# Fitting an antibody to a phosphatase domain

The starting design is an antibody Fv modeled against a phosphotyrosine protein phosphatase I domain-containing protein from the Microgenomates group.

Target: MRMESGHEAEDFRKKSVLAVCWAGTDRSQYIAEELNRRNYFATSAGVLKNNNHAVSNYVTPADLSNVGIVVFASIHERNVFCKDEKLKAIVKKNGIEVRVLNITESDKDRAHNYGKVEELKAEISKQLDCIGLKDLTNQ

Starting design: VH: EVQLVESGGGLVQPGGSLRLSCAASGFSIRSAYMHWVRQAPGKGLEWVASISPGGSNTYYADSVKGRFTISADTSKNTAYLQMNSLRAEDTAVYYCARTKAGMEFDYWGQGTLVTVSS VL: DIQMTQSPSSLSASVGDRVTITCRASQSISSFLAWYQQKPGKAPKLLIYSASSLQSGVPSRFSGSRSGTDFTLTISSLQPEDFATYYCQQHRSFPFTFGQGTKVEIK

Structure prediction before any mutation:
Amino acid sequence: MRMESGHEAEDFRKKSVLAVCWAGTDRSQYIAEELNRRNYFATSAGVLKNNNHAVSNYVTPADLSNVGIVVFASIHERNVFCKDEKLKAIVKKNGIEVRVLNITESDKDRAHNYGKVEELKAEISKQLDCIGLKDLTNQ
Amino acid sequence: EVQLVESGGGLVQPGGSLRLSCAASGFSIRSAYMHWVRQAPGKGLEWVASISPGGSNTYYADSVKGRFTISADTSKNTAYLQMNSLRAEDTAVYYCARTKAGMEFDYWGQGTLVTVSS
Amino acid sequence: DIQMTQSPSSLSASVGDRVTITCRASQSISSFLAWYQQKPGKAPKLLIYSASSLQSGVPSRFSGSRSGTDFTLTISSLQPEDFATYYCQQHRSFPFTFGQGTKVEIK
């Protein structure tokens, strides 16, 4: 064990990621899947509390335990998330890094409507590189 | 309401095979890790296998590596455990469970019994 | 692999007693520890996550604490529905490992 004291736990935390979009059913799942391909431990959630027509994937305090990074699909989701004072306080208390992509609901809708999901996934991969969440597979 | 329902357990001879299913409702298995945890009669809990959201990564206990395969079918919202080359020591109740980002098993199924004996 | 040593293996207690169960990790696991309750014939139920955080719907008489690699589950005033087996579990790294369990019985 070469790293000092409490930093081993923080190194694991930096591999643990919560991806967040509106409903937690599309954009954040694509983001989490790509992060898992990059050898992170990633899952997905949404900021929509009540979804009468779909399976709920609303973000909870437990989702934020032991993660080091939250990645929002777009600024819209980050803004909605930050209105929940309990979740915001947990992010601050645990020192969770916040990252924001620019993958909108409109981007998702176009990809789905025109059969271009692979192009959306490629854009997600490009944007993850841009925000420094590099592929960990060969490290 | 989150629910996990296991099925596929039964009596099997040593060397045999079984496939367990874990049908999920109330959430999408694409958003969570899915796990199998087993409990031999009168014994404690033993983690068996895990699969990441989207299926990119699978993890196995040493005791089952090479014999068991975890998989998921997101269209059926169901996780599976294919068990081959079964041994008497694989006799247990098999639970499926999920975790979100915290890696705590926050929901468990009811379990399905696998008995391996001659 | 990270070994979880749980003690005691069983205890007898009366309703109203304060009950303490401990787990020791064989190496640092930070706060990546959960506590579960299991009643006979039932699946385990998450009580405590992140070593000390109370899961939603769990009574406040349950608490968890950490001192280095030593973790404690405390039931401040044991109730009839608390007679069960309790497990700790580390989730710092694969393979995930559980303590051996502590059976809490009626005296």

Binder residues are marked HC (heavy chain) or LC (light chain) and numbered sequentially along each chain. Unmarked residues belong to the target. All structures and effects on binding are computed, and none has been tested experimentally.

The first two heavy-chain loops lie along the target helix bearing Q29, E33 and N36, with HC Y33 reaching F41 and T43 on a strand. CDR-H3 extends to N57, D63 and N66. The light chain flanks it, covering F12, R13, A62 and S65. Each step modifies the incumbent, the best design so far.

## Step 1: HC N57F

With HC N57F, predicted affinity is much lower. The original CDR-H2 asparagine hydrogen bonds to N39 in a target loop. Phenylalanine cannot make that bond and needs more room, which may be why the variant has no reliable modeled pose.

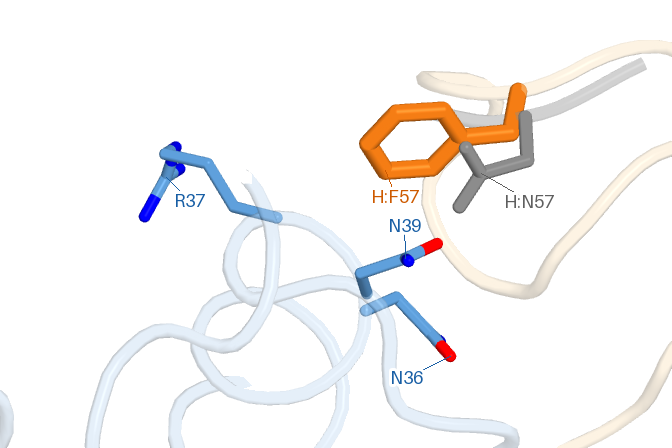
HC N57F near N36, R37 and N39, with the old side chain gray, the new one orange and target residues blue. Each close-up shows one of several predicted models, with close polar atoms joined by dashes; the text goes by what most predictions agree on, which may be fewer bonds.

## Step 2: HC Y33W

HC Y33W underperforms in silico. The CDR-H1 tyrosine rests against F41 and T43 while hydrogen bonding to N36. Tryptophan retains only the F41 contact, and the backbone bond to T43 shifts from HC A101 to HC K100. The larger ring appears to fit less well.

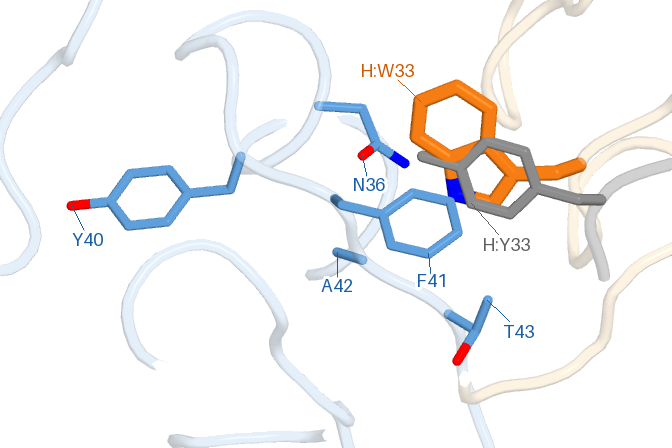
HC Y33W beside N36, F41 and T43.

## Step 3: HC Y33I

The HC Y33I variant is expected to be a weaker binder. It yields no dependable pose, so its contacts are unknown. Isoleucine lacks tyrosine's flat ring and hydroxyl, suggesting that hydrophobicity alone is not enough beside F41 and T43.

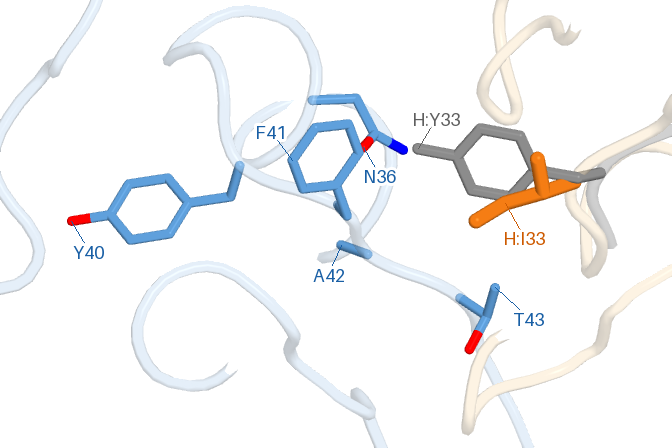
HC Y33I with N36, F41 and T43.

## Step 4: LC H91N

LC H91N is superior by the score and becomes the incumbent. At this CDR-L3 position, histidine and asparagine both merely graze F12 and N66, and LC F32 loses its contact with F12. These contacts do not explain the gain.

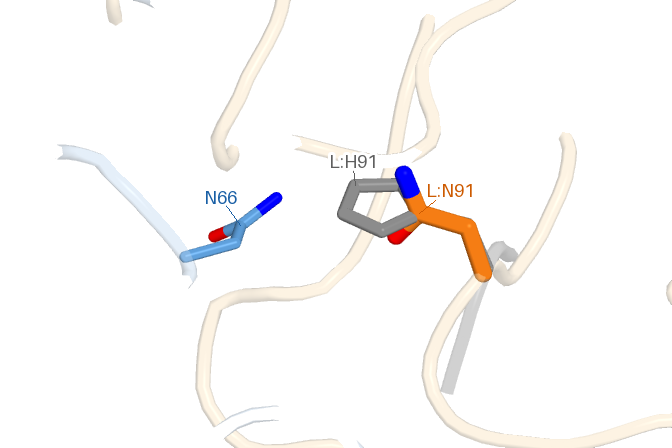
LC H91N next to N66.

## Step 5: HC Y33R and LC F96Y

Pairing HC Y33R with LC F96Y gives a design that is far inferior by the score, with no trustworthy pose. One replacement puts a flexible, charged side chain where a ring lay against F41 and T43. The other adds a hydroxyl to a CDR-L3 ring that contacts F12. Either could disturb nonpolar packing, and their effects cannot be separated.

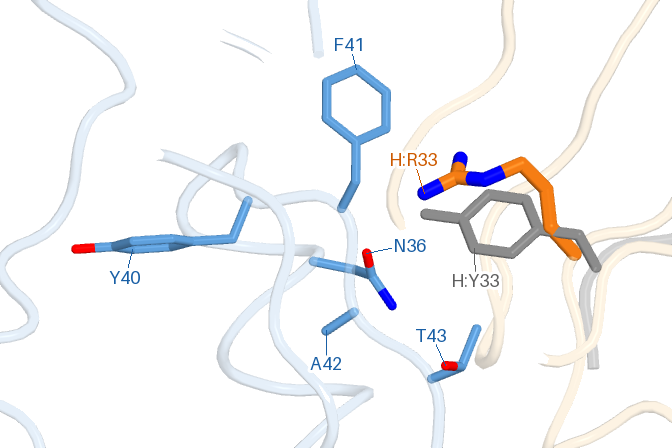
HC Y33R alongside N36, F41 and T43.

## Step 6: HC K100R and LC F32W

Together, HC K100R and LC F32W outperform the incumbent by a wide margin in silico, and both are carried forward. In CDR-H3, arginine preserves lysine's hydrogen bond to N57 and salt bridge with D63. It also packs against D63 and bonds to the Y58 backbone, as its broad guanidinium group can serve several partners.

In CDR-L1, tryptophan keeps the packing on R13 and N66 and adds a hydrogen bond to the S65 backbone, which phenylalanine's ring cannot do. The LC N91 backbone now bonds to N66, while hydrogen bonds from HC Y33 to N36, HC A101 to T43 and HC E104 to N66 disappear. Both replacements plausibly help, but neither is tested alone.

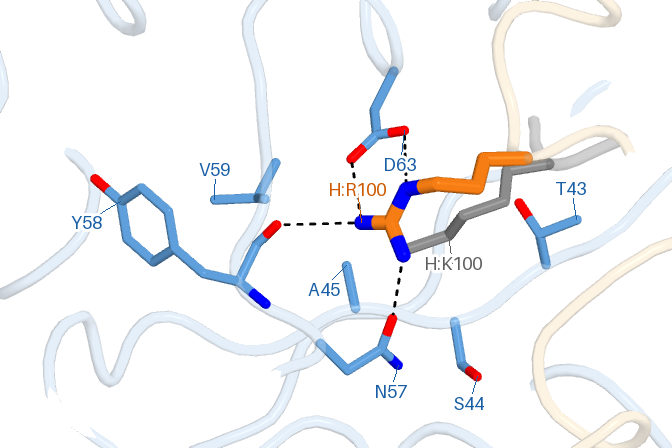
HC K100R among N57, Y58 and D63.

## Step 7: HC R100V and LC Y49S

Predicted affinity is far lower when HC R100V is combined with LC Y49S. No convincing pose emerges. Valine cannot reproduce arginine's polar bonds to N57, Y58 and D63, and serine removes the framework ring that covers A62 and S65. Either loss could be responsible.

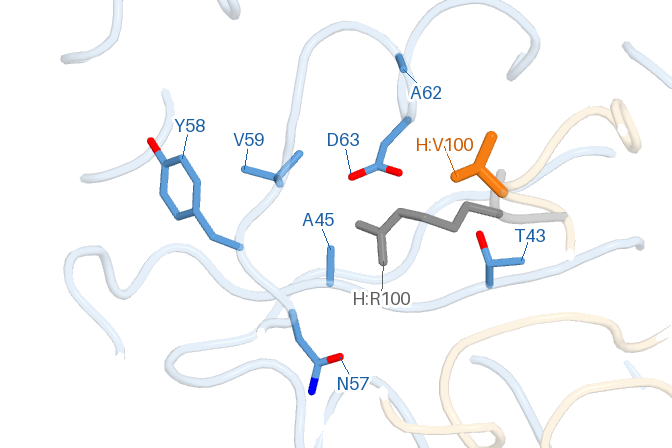
HC R100V near N57, Y58 and D63.

## Step 8: HC R100G

HC R100G is expected to make a much weaker binder. Glycine gives up the bonds to N57, Y58 and D63 and only brushes T43. Backbone bonds form elsewhere to T43 and S44, but the light chain loses hydrogen bonds to S65 and N66. Arginine seems to anchor the surrounding interface.

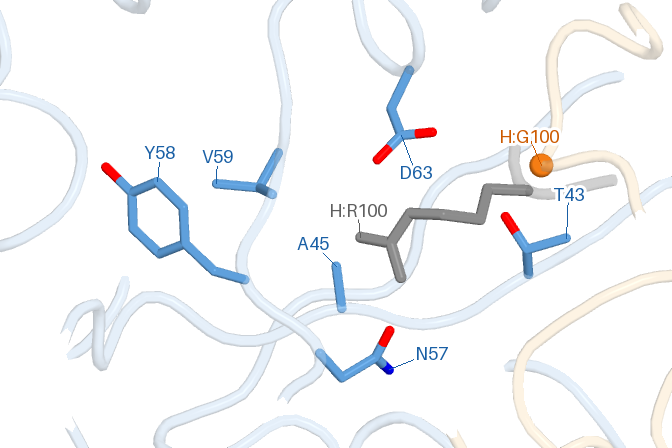
HC R100G with T43, N57, Y58 and D63.

## Step 9: LC Y49K

On its own, LC Y49K underperforms heavily in silico. Tyrosine lies against A62 and S65 on a target helix, whereas lysine hardly reaches them. Nearby bonding rearranges, and both LC W32 and HC E104 lose their hydrogen bonds to S65. A broad ring probably supports this patch better than a slender, charged chain.

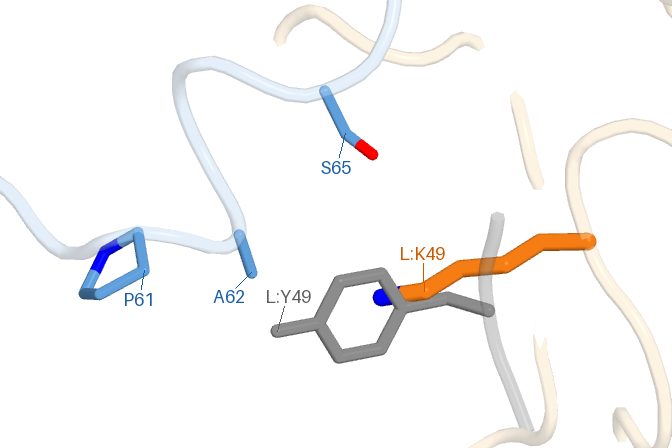
LC Y49K beside P61, A62 and S65.

## Step 10: HC G54P

HC G54P leaves predicted affinity about the same, so the incumbent stays. Proline packs against E33, which the CDR-H2 glycine scarcely meets. However, HC S52 loses its packing on N36 and HC P53 its packing on T43, so the changes may cancel.

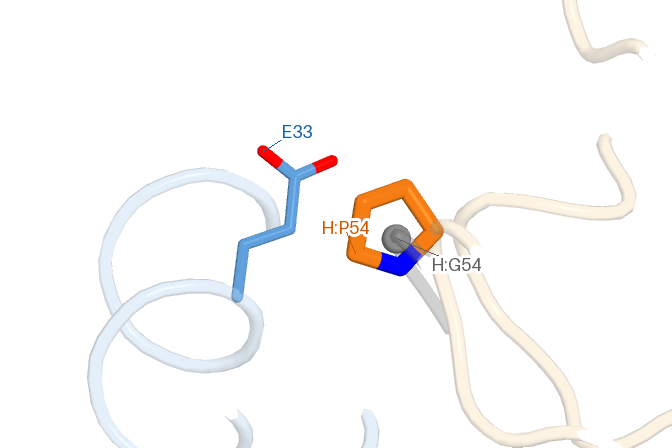
HC G54P next to E33.

## Step 11: HC R100L

By the score, HC R100L is greatly inferior. Leucine contacts A62 and D63 but supplies neither the salt bridge nor the hydrogen bonds to N57 and Y58. Bonds gained elsewhere to S16, N36 and T43 do not compensate. Taken with glycine, this suggests that the site needs charge and hydrogen bond donors, which bulk cannot replace.

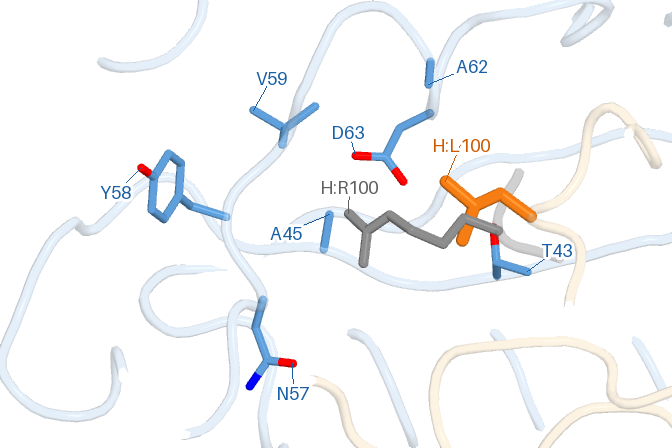
HC R100L amid N57, Y58, A62 and D63.

## Step 12: HC A101N

A much weaker binder is expected from HC A101N. The CDR-H3 alanine nestles against L18 and D63. Asparagine gains a hydrogen bond to T43 but loses the L18 contact, while the bonds from HC E104 and LC W32 to S65, and from LC N91 to N66, vanish. A larger, polar side chain may nudge the loop out of place.

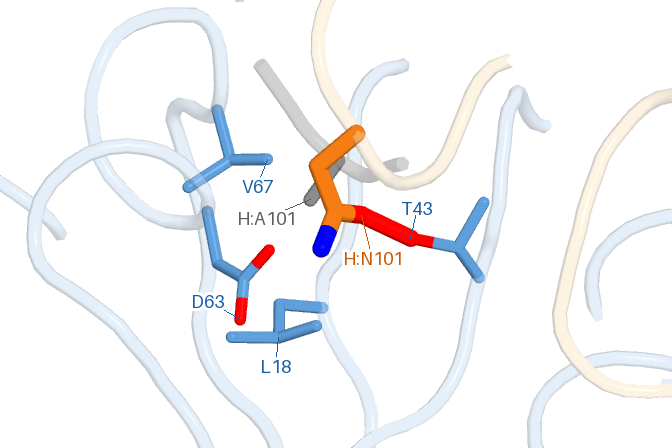
HC A101N among L18, T43, D63 and V67.

## Step 13: HC Y33V

Predicted affinity is much lower with HC Y33V. Valine reaches F41 but not T43, and HC S52 loses contact with N36. The incumbent's tyrosine no longer bonds to N36, so its value probably lies in a shape that spans both strand residues, which tryptophan also fails to do.

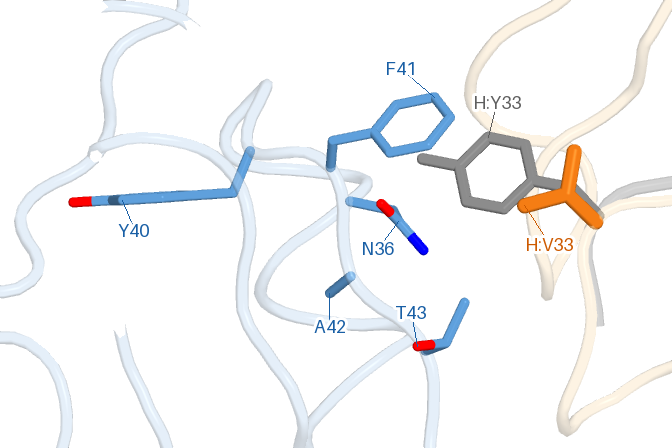
HC Y33V facing F41 and T43.

## Step 14: HC E104Y

HC E104Y performs about level with the incumbent in silico and is not kept. The CDR-H3 glutamate hydrogen bonds to S65. Tyrosine instead packs on A62 and bonds to its backbone, while HC A101 regains its backbone bond to T43. This looks like an even trade.

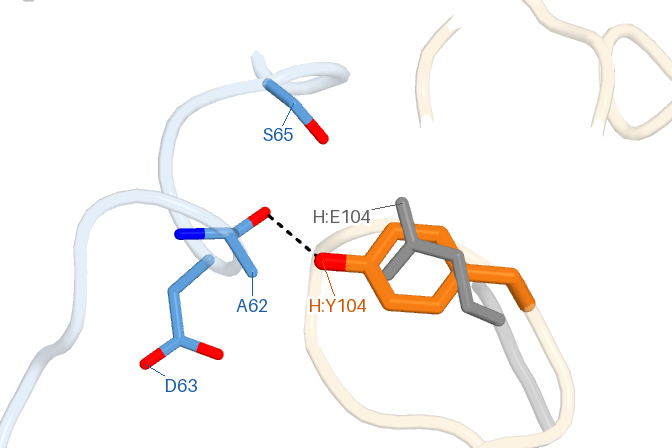
HC E104Y near A62, D63 and S65.

## Step 15: HC E104Q

HC E104Q has higher predicted affinity and becomes the incumbent. Glutamine preserves the S65 hydrogen bond, and HC S56 gains packing against R37. Removing a negative charge near D63 may help. Tyrosine removes that charge too, but sacrifices the S65 bond.

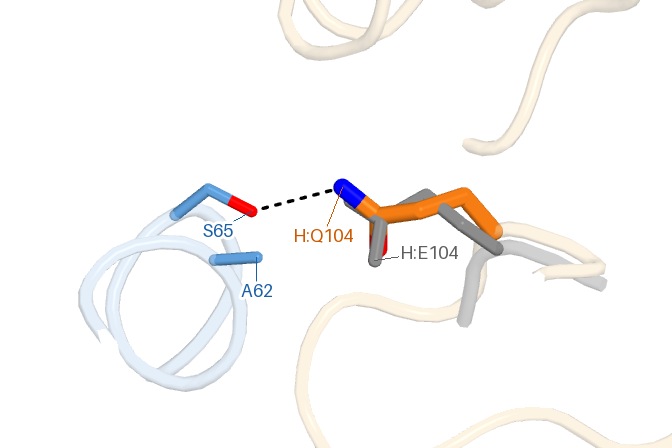
HC E104Q beside A62 and S65.

## The final design

The best design overall carries HC K100R, HC E104Q, LC F32W and LC H91N. It has a confidently modeled interface and is expected to be a far stronger binder than the starting design.

Final design: VH: EVQLVESGGGLVQPGGSLRLSCAASGFSIRSAYMHWVRQAPGKGLEWVASISPGGSNTYYADSVKGRFTISADTSKNTAYLQMNSLRAEDTAVYYCARTRAGMQFDYWGQGTLVTVSS VL: DIQMTQSPSSLSASVGDRVTITCRASQSISSWLAWYQQKPGKAPKLLIYSASSLQSGVPSRFSGSRSGTDFTLTISSLQPEDFATYYCQQNRSFPFTFGQGTKVEIK

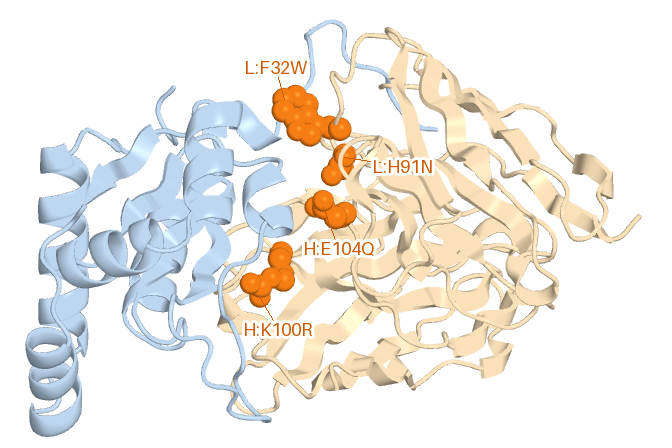
The final complex, with the target pale blue, the binder pale orange and side chains that differ from the start as orange spheres.

## What this target wants

The predictions favor a long, positively charged hydrogen bond donor at HC 100, with arginine engaging N57, Y58 and D63. Beside it, they prefer a small alanine at HC 101 against L18 and a neutral glutamine at HC 104 bonding to S65.

Aromatic side chains carry much of the remaining interface: tyrosine at HC 33 across F41 and T43, tyrosine at LC 49 over A62 and S65, and tryptophan at LC 32 by R13, S65 and N66, though its benefit is seen only together with HC R100. Asparagine is favored over histidine at LC 91 and over phenylalanine at HC 57.

The modeled results argue against replacing either tyrosine, stripping the charge from HC 100 or crowding HC 101. A new hydrogen bond does not ensure higher predicted affinity, especially when those around S65 and N66 are lost in exchange.